Engineer: How does a nanobody grip a patch made mostly of small and polar residues? This site on cytochrome c551 from Thermoactinomycetaceae offers asparagines, a serine and a cysteine in helices, beside glycine-rich loops, with few large hydrophobic side chains to bury.

The target sequence: MRKGWGFAAGVLLLLAACAPQQGQEQNSEPASPKTVYNNNCASCHGGNLEGGAGPSLKKVGNRYSAKDIEQVIQNGKGQMPAQNQLSDQERSKLASWLAEKK

The starting nanobody: QVQLVESGGGLVQAGGSLRLSCAASGSISSFIATGWYRQAPGKQRELVAAISREGKINYADSVKGRFTLSRDNAKNTVYLQMNSLKPEDTAVYYCNVVYRRNYWGQGTQVTVSS

A model of the two together, with the target as the first chain:
Amino acid sequence: MRKGWGFAAGVLLLLAACAPQQGQEQNSEPASPKTVYNNNCASCHGGNLEGGAGPSLKKVGNRYSAKDIEQVIQNGKGQMPAQNQLSDQERSKLASWLAEKK
Amino acid sequence: QVQLVESGGGLVQAGGSLRLSCAASGSISSFIATGWYRQAPGKQRELVAAISREGKINYADSVKGRFTLSRDNAKNTVYLQMNSLKPEDTAVYYCNVVYRRNYWGQGTQVTVSS
């Protein structure tokens, strides 16, 4: 009979209380290109791509390829700052989405 | 570094008005864009209104004619006057500044009861 009376071992609930959670992948819905645009671009380019502080993007795909747009987002251009807060995936998907605007 | 302090949120009945304020550290005239976003429960954050350095204002279609964005450069403050409020305007409202990057306030709750 393993009658080890381990009643004291389980009380210390301190395992996760003080440690930062790190290295865990979160199950989160990936941000759509429209959401990335709304959060990062719309204040300058308009909620409907109509322009504002920056030019209209309604037809940007007629002037720029997805690769060209990605470089502008990554590096900035003129008075447009680089968007360094975007992940590579967010930037690539956003650029492809914008390239469809013709 | 840009720090943003929002105020003016609260609970209001439908048809009522609120005025949101966002005071910025630093010179607001140097910002590329300044404005307001909102996020309703279960929805994505969306632009409400923004003003460019040159003074051009963009509004979301859902708020045109009811909301007015204004800027006071001397006080480094932007205002969102919200009239004819509807329950669908219930959201957390965030101040946003574009300078070298996007800066966000902590948000202020606006609740419109029927």

Analyst: Every structure and outcome here is computed, and none is measured. Numbering runs sequentially along each chain, without an antibody scheme. Each variant is compared with the parent sequence, the best design up to that point.

Engineer: In the binder's CDR2, R53 grazes target Q79 and K56 rests on target G52. Does R53K+K56N cost us any binding?

Analyst: No cost; predicted binding holds. K53 has no stable partner and N56 only skims G52, so the original contacts probably contribute little here. The parent sequence stays.

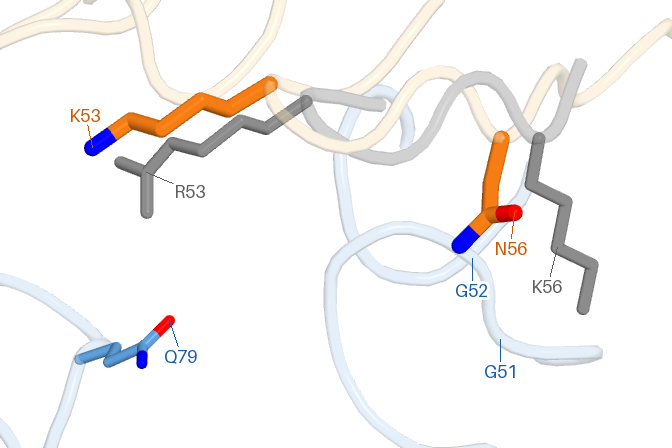
R53K+K56N near target G51, G52 and Q79, with old side chains gray, new ones orange and target residues blue. The close-ups each come from a single predicted structure, whose polar contacts are dashed; the description keeps to bonds found in a majority of the models.

Engineer: Binder A50 in CDR2 sits against target S43, and R100 in CDR3 brushes target P81 and A82. Is A50P+R100P stronger, weaker or unchanged?

Analyst: Much weaker in the prediction, with no reliable bound arrangement. Proline restricts the backbone and removes an amide hydrogen, so either substitution could distort the binder.

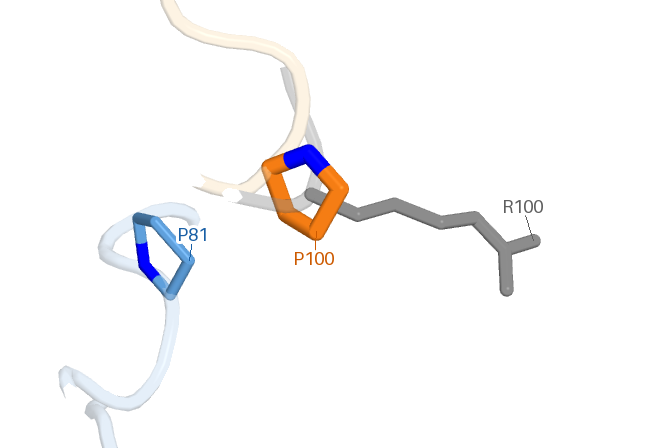
R100P beside target P81.

Engineer: CDR3's N102 lightly touches target N39, N40, Q83 and Q85. Would N102F be a step backward?

Analyst: More like standing still, by the prediction. F102 leans on N40, and binder N58 gains a hydrogen bond to target E50. An aromatic ring may have little to gain among these amides, and it isn't kept.

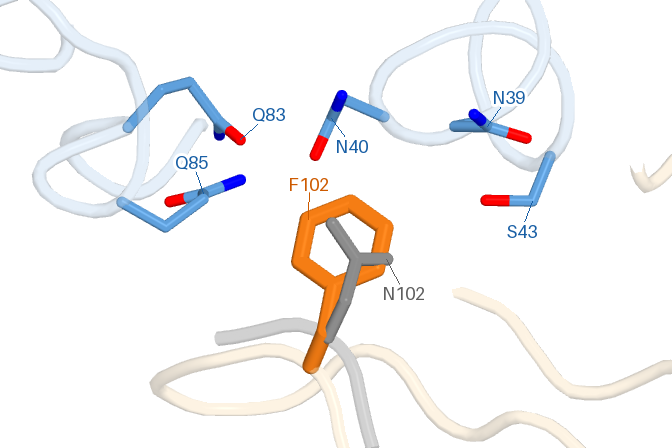
N102F among target N39, N40, S43, Q83 and Q85.

Engineer: V98 in CDR3 lies against target C44. What would you anticipate from V98D?

Analyst: A steep predicted decline, leaving no dependable pose. A carboxylate there would likely shed its water with no positive partner to compensate.

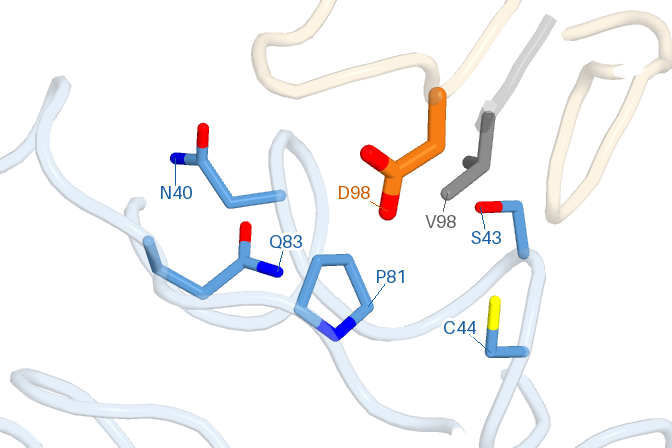
V98D with target N40, S43, C44, P81 and Q83.

Engineer: I32 in CDR1 rests on target P81, Y99 in CDR3 grazes it, and N102 still only brushes the target's amides. Is there a price for I32L+Y99T+N102Q?

Analyst: No, it gains predicted binding, and becomes the parent sequence. L32 and T99 meet P81 much as their predecessors do. Q102 hydrogen-bonds to target N40 and the backbone of N39, and binder N58 bonds to target E50. Glutamine's extra reach is a plausible cause, but the three substitutions aren't separated.

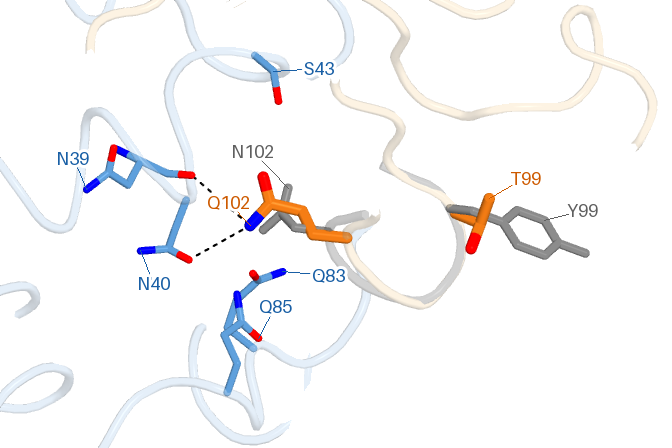
N102Q and Y99T with target N39, N40, S43, Q83 and Q85.

Engineer: CDR1's A33 sits against target S43. Which bin for A33S: stronger, weaker or no change?

Analyst: A stronger binder, as modelled. S33 keeps that contact and adds a hydrogen bond to the S43 backbone. The hydroxyl seems to satisfy a polar group while adding little bulk. It joins the parent sequence.

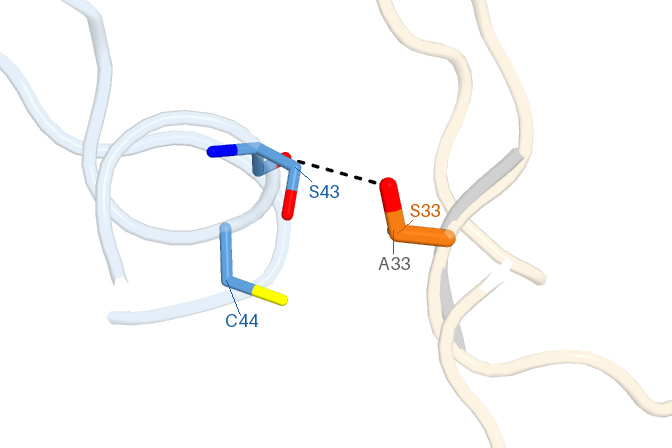
A33S beside target S43 and C44.

Engineer: Besides that S33 bond, binder N58 in CDR2 bonds to target E50 and the G51 backbone, while T99 skims target P81. Would S33Y+N58S+T99V set us back?

Analyst: Yes, predicted binding worsens sharply, and no trustworthy complex emerges. Tyrosine may be too large at 33, and serine too short at 58, though the blame can't be divided.

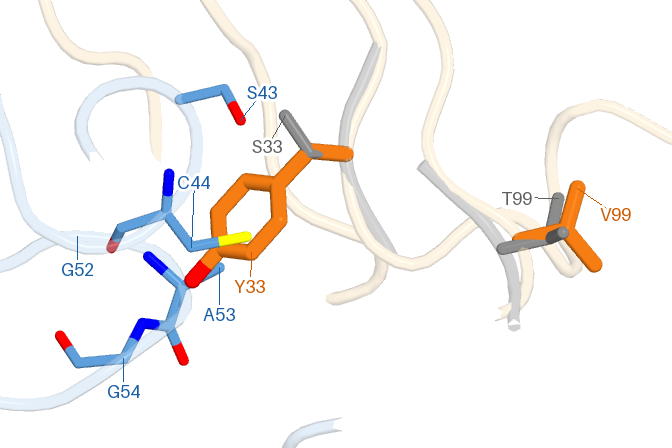
S33Y and T99V, laid onto the parent's pose, with target S43, C44, G52, A53 and G54.

Engineer: S33 bonds to target S43, which binder V98 now just brushes. What do you expect of S33G+V98L?

Analyst: A large computed decline, without a credible pose. Glycine gives up the hydroxyl, and leucine may crowd the surface around S43; either could be responsible.

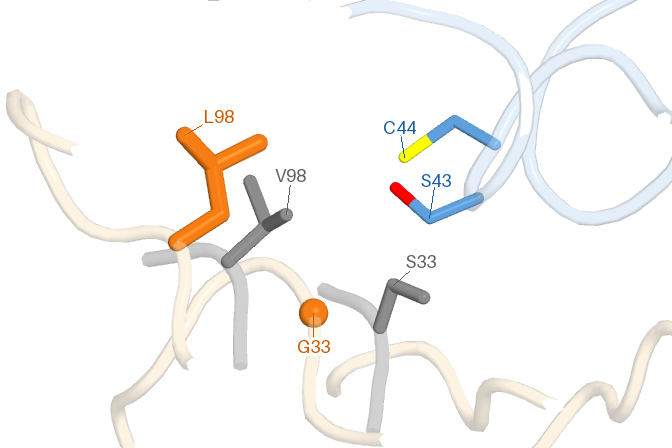
S33G+V98L beside target S43 and C44.

Engineer: I28 in CDR1 has no lasting contact, and N96 in CDR3 grazes target S43. Does I28V+N96I cost anything?

Analyst: No, predicted binding improves greatly, giving a new parent sequence. V28 stays clear of the target and I96 still only grazes S43. Elsewhere, binder V98 settles against target C44 and Q102 bonds to S43, while S33 and framework Y37 lose their packing against S43. The substituted residues' own contacts don't explain the gain; perhaps isoleucine, which favors β-strands, steadies the base of CDR3.

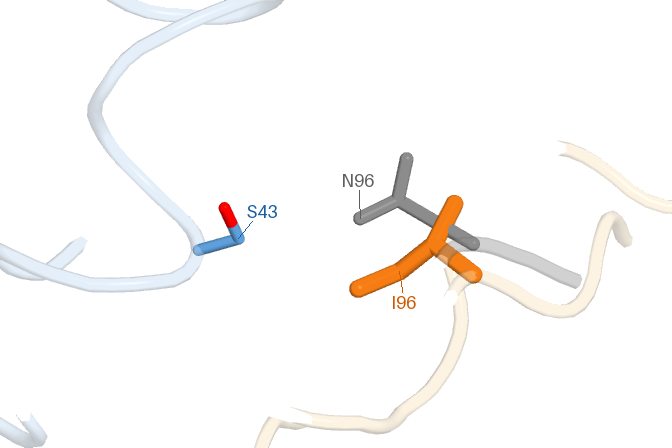
N96I near target S43.

Engineer: Binder A50 lies against target S43, and I96 brushes it. Where does A50T+I96W fall: stronger, weaker or the same?

Analyst: Far weaker by prediction, with no convincing placement on the target. Both substitutions add bulk near the same serine, so crowding is a reasonable guess.

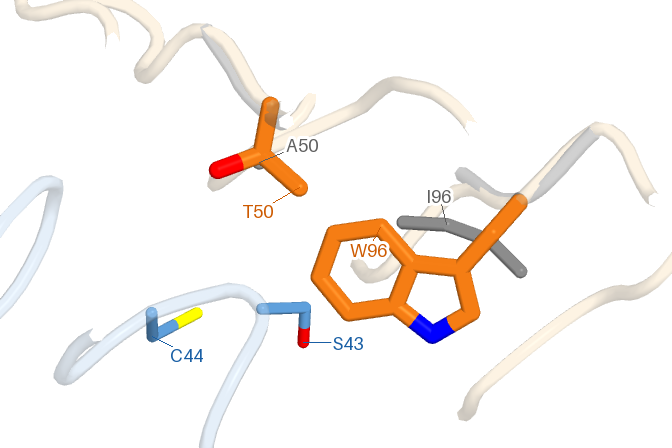
A50T+I96W, laid onto the parent's pose, with target S43 and C44.

Engineer: Binder N58 bonds to target E50 and G51, I96 skims target S43, and T99 skims target P81. Is N58Y+I96N+T99Y a step backward?

Analyst: Yes, a long one in the model, and the binder shifts position. Y58 lies on target G47 in place of the two bonds, N96 grazes S43, and Y99 has no steady partner. Binder S33 regains packing against S43, but bonds from binder D61 to target N48 and from Q102 to S43 disappear. Lost polar anchors could explain it, as could losing I96.

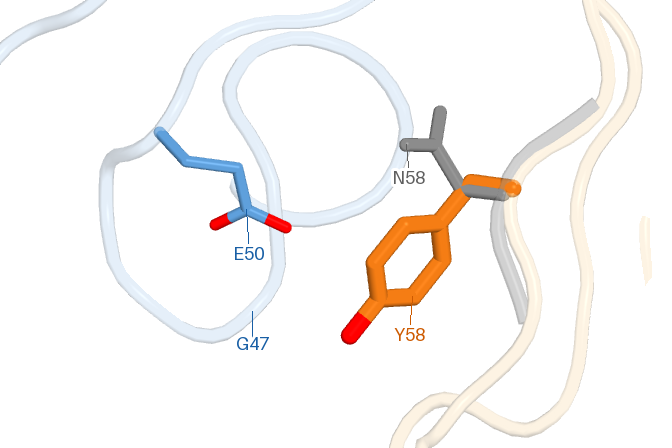
N58Y near target G47 and E50, with the old binder laid onto the new pose.

Engineer: Binder A50 and V98 rest on target S43 and C44 respectively. How would A50G+V98A fare?

Analyst: Predicted binding declines heavily. G50 loses steady contact, A98 merely brushes S43 and C44, and framework L47 comes off S43. Trimming both side chains probably leaves gaps in a close fit.

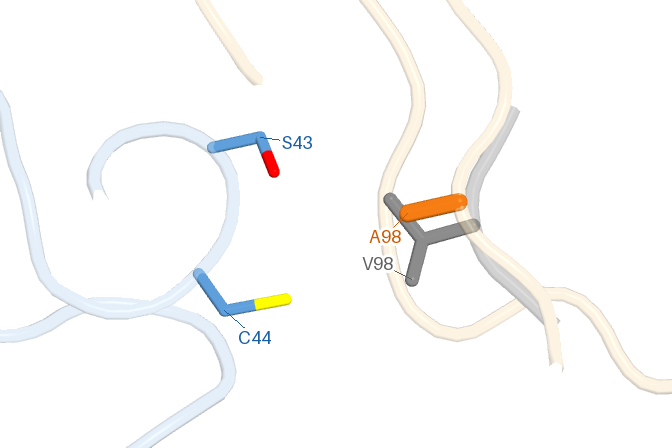
V98A beside target S43 and C44.

Engineer: In CDR2, S52 sits against target A53, and R53 now hydrogen-bonds to target Q79. Do we lose binding with S52F+R53Y?

Analyst: Yes, a great deal is predicted to go. F52 spreads across target C44, G52 and A53, but Y53 only grazes A53 and lacks the Q79 bond. Binder A50, K56 and D61 lose their holds on target S43, G52 and N48. The rings may prop the surfaces apart.

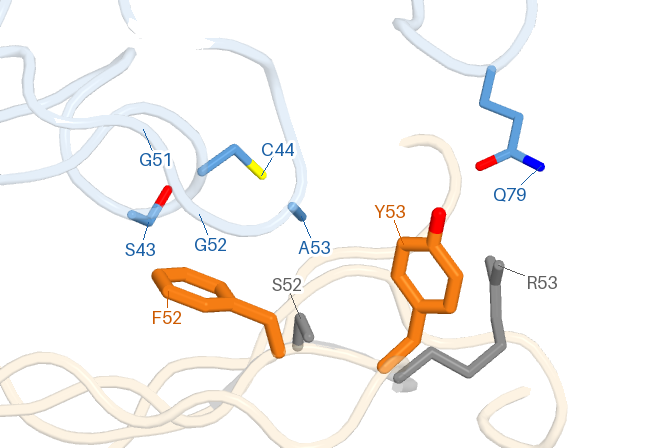
S52F+R53Y with target S43, C44, G51, G52, A53 and Q79.

Engineer: Binder I96 makes only glancing contact with target S43. Sort I96T for me: stronger, weaker or no change?

Analyst: A much weaker binder, as computed. T96 loses that contact, binder L47 leaves S43, and Q102 loses its bonds to S43 and the N39 backbone. This lone substitution shows that 96 matters in the model. Threonine is also β-branched, so branching isn't enough; isoleucine's nonpolar bulk probably supports its neighbors.

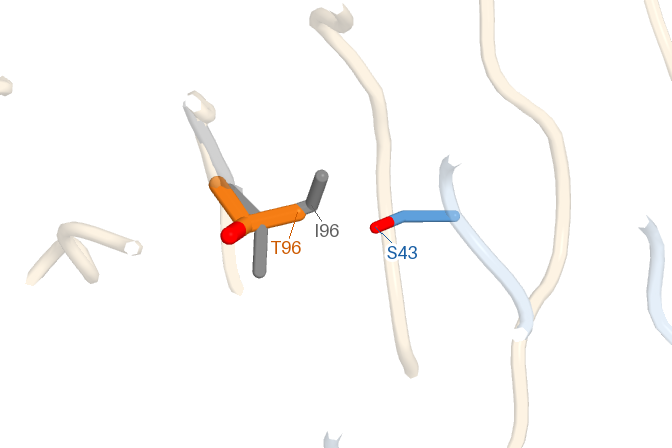
I96T near target S43.

Engineer: Binder T99 just reaches target P81. Would T99M be a backward move?

Analyst: No, the prediction stands still. M99 touches P81 just as lightly, suggesting that this side chain contributes little to the interface. The parent sequence keeps threonine.

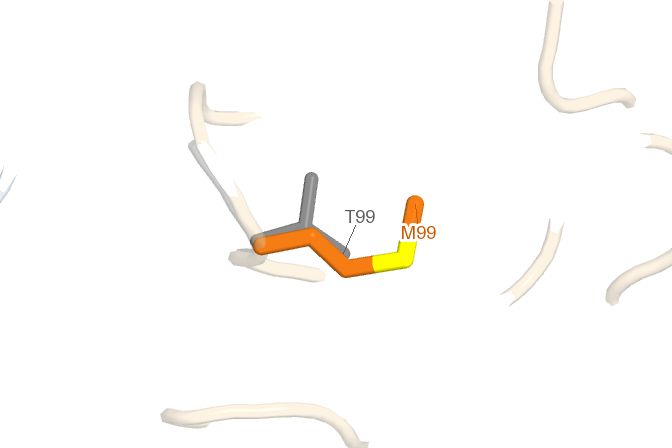
T99M, with no target residue close enough to be drawn.

Engineer: Binder L32 rests on target P81, and I96 grazes target S43. What is your forecast for L32F+I96L?

Analyst: A large predicted decline. F32 lies against target Q79 instead, while L96 still grazes S43. Binder V98 leaves target C44, and Q102 loses both bonds. That resembles I96T and hints that shape matters at 96, but the phenylalanine could equally be responsible.

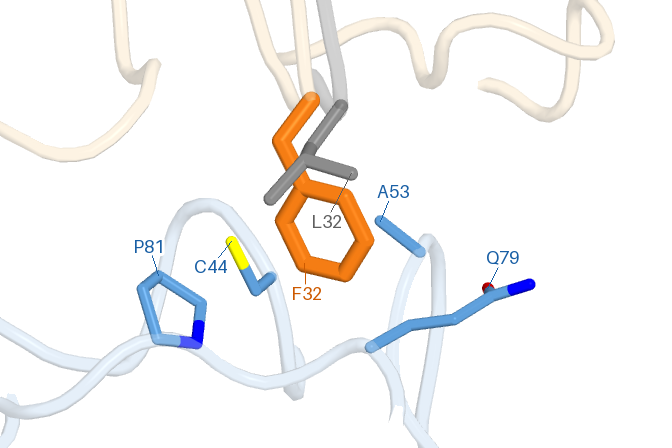
L32F with target C44, A53, Q79 and P81.

Engineer: Binder S33 bonds to the backbone of target S43. Does S33E carry a cost?

Analyst: Yes, a heavy predicted loss, with no well-defined complex. Glutamate is longer and charged, and cannot donate a hydrogen bond as serine does, so it probably suits neither the space nor the partner.

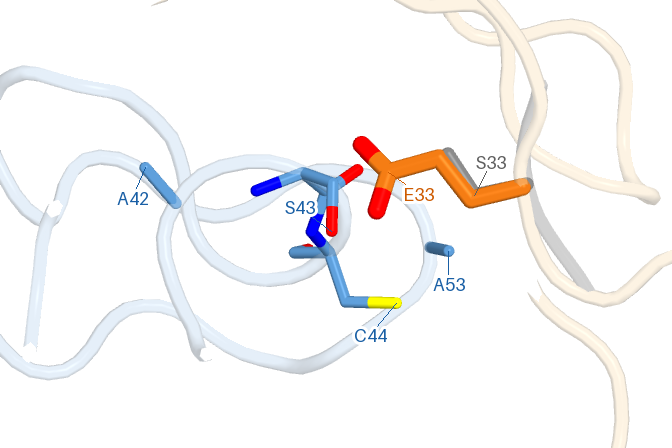
S33E, laid onto the parent's pose, with target A42, S43, C44 and A53.

Engineer: With S33 bonded to target S43 and binder S52 against target A53, which bin takes S33D+S52P?

Analyst: Much weaker, by prediction; the binder finds no reliable position. Aspartate may share glutamate's charge problem despite being shorter, and proline may distort CDR2. Their effects can't be separated.

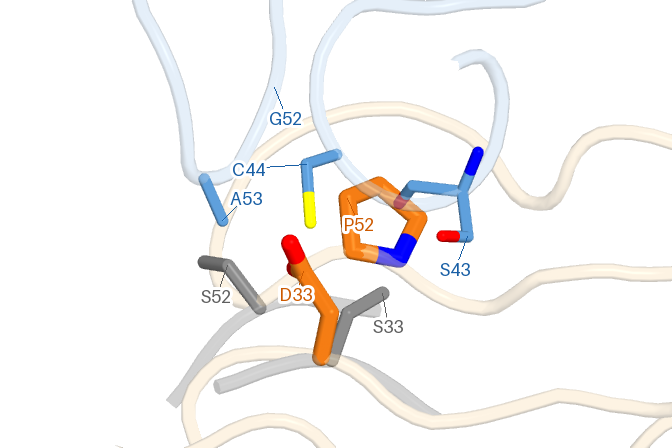
S33D+S52P with target S43, C44, G52 and A53.

Engineer: Binder S33 bonds to target S43, and I96 brushes it. Would S33A+I96N, restoring both starting residues, be a step backward?

Analyst: Yes, modelled binding worsens greatly. A33 touches S43 without the hydrogen bond, N96 grazes it, and binder Q102 loses its bond to it. V28 is still present, so it evidently can't sustain the gains without these two.

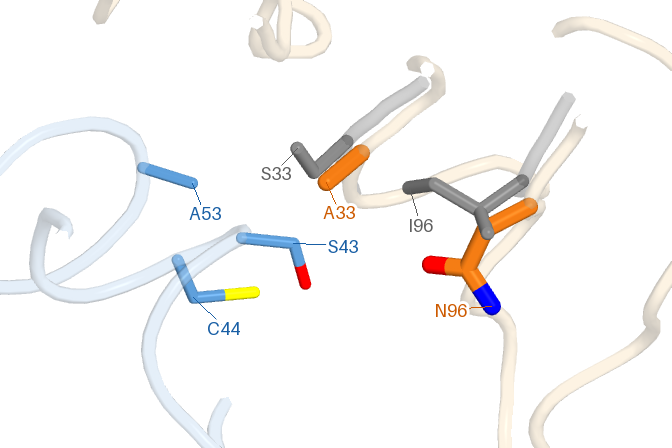
S33A+I96N with target S43, C44 and A53.

Engineer: Which design comes out best overall?

Analyst: The one carrying I28V+I32L+A33S+N96I+Y99T+N102Q. Its predicted binding is far better than the start's, and its interface is modelled with confidence.

The final sequence: QVQLVESGGGLVQAGGSLRLSCAASGSVSSFLSTGWYRQAPGKQRELVAAISREGKINYADSVKGRFTLSRDNAKNTVYLQMNSLKPEDTAVYYCIVVTRRQYWGQGTQVTVSS

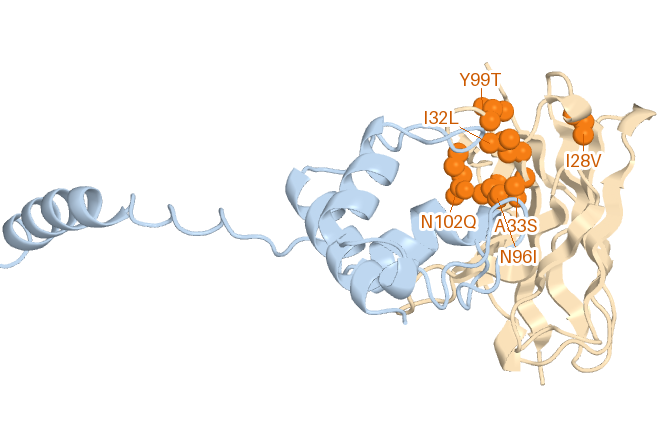
The whole final complex, with the target pale blue, the binder pale orange and side chains that differ from the start as orange spheres.

Engineer: So what does this target want from a binder?

Analyst: The predictions favor a close fit around target S43 and C44. That means serine at binder 33 to bond with the S43 backbone, alanine at 50 and leucine at 47 against S43, and valine at 98 against C44. They also favor isoleucine at 96, apparently as support, since it hardly touches the target.

Polar contacts surround that center: binder Q102 to target N39 and S43, N58 to E50 and G51, R53 to Q79, and framework Y37, Q44 and D61 to N38, T35 and N48. Binder L32 covers target P81, while S52 and K56 meet A53 and G52. These contacts aren't all shown to be necessary: 53, 56 and 102 tolerate changes in the starting design, and 99 accepts methionine later.

The clearest things to avoid, in the predictions, are an acidic residue at 33 or 98 and a smaller polar one at 96. On the weaker evidence of combined substitutions, they also disfavor prolines in the contact segments, aromatic rings at 32, 33, 52 or 58, and either enlarging or trimming the side chains at 50 and 98.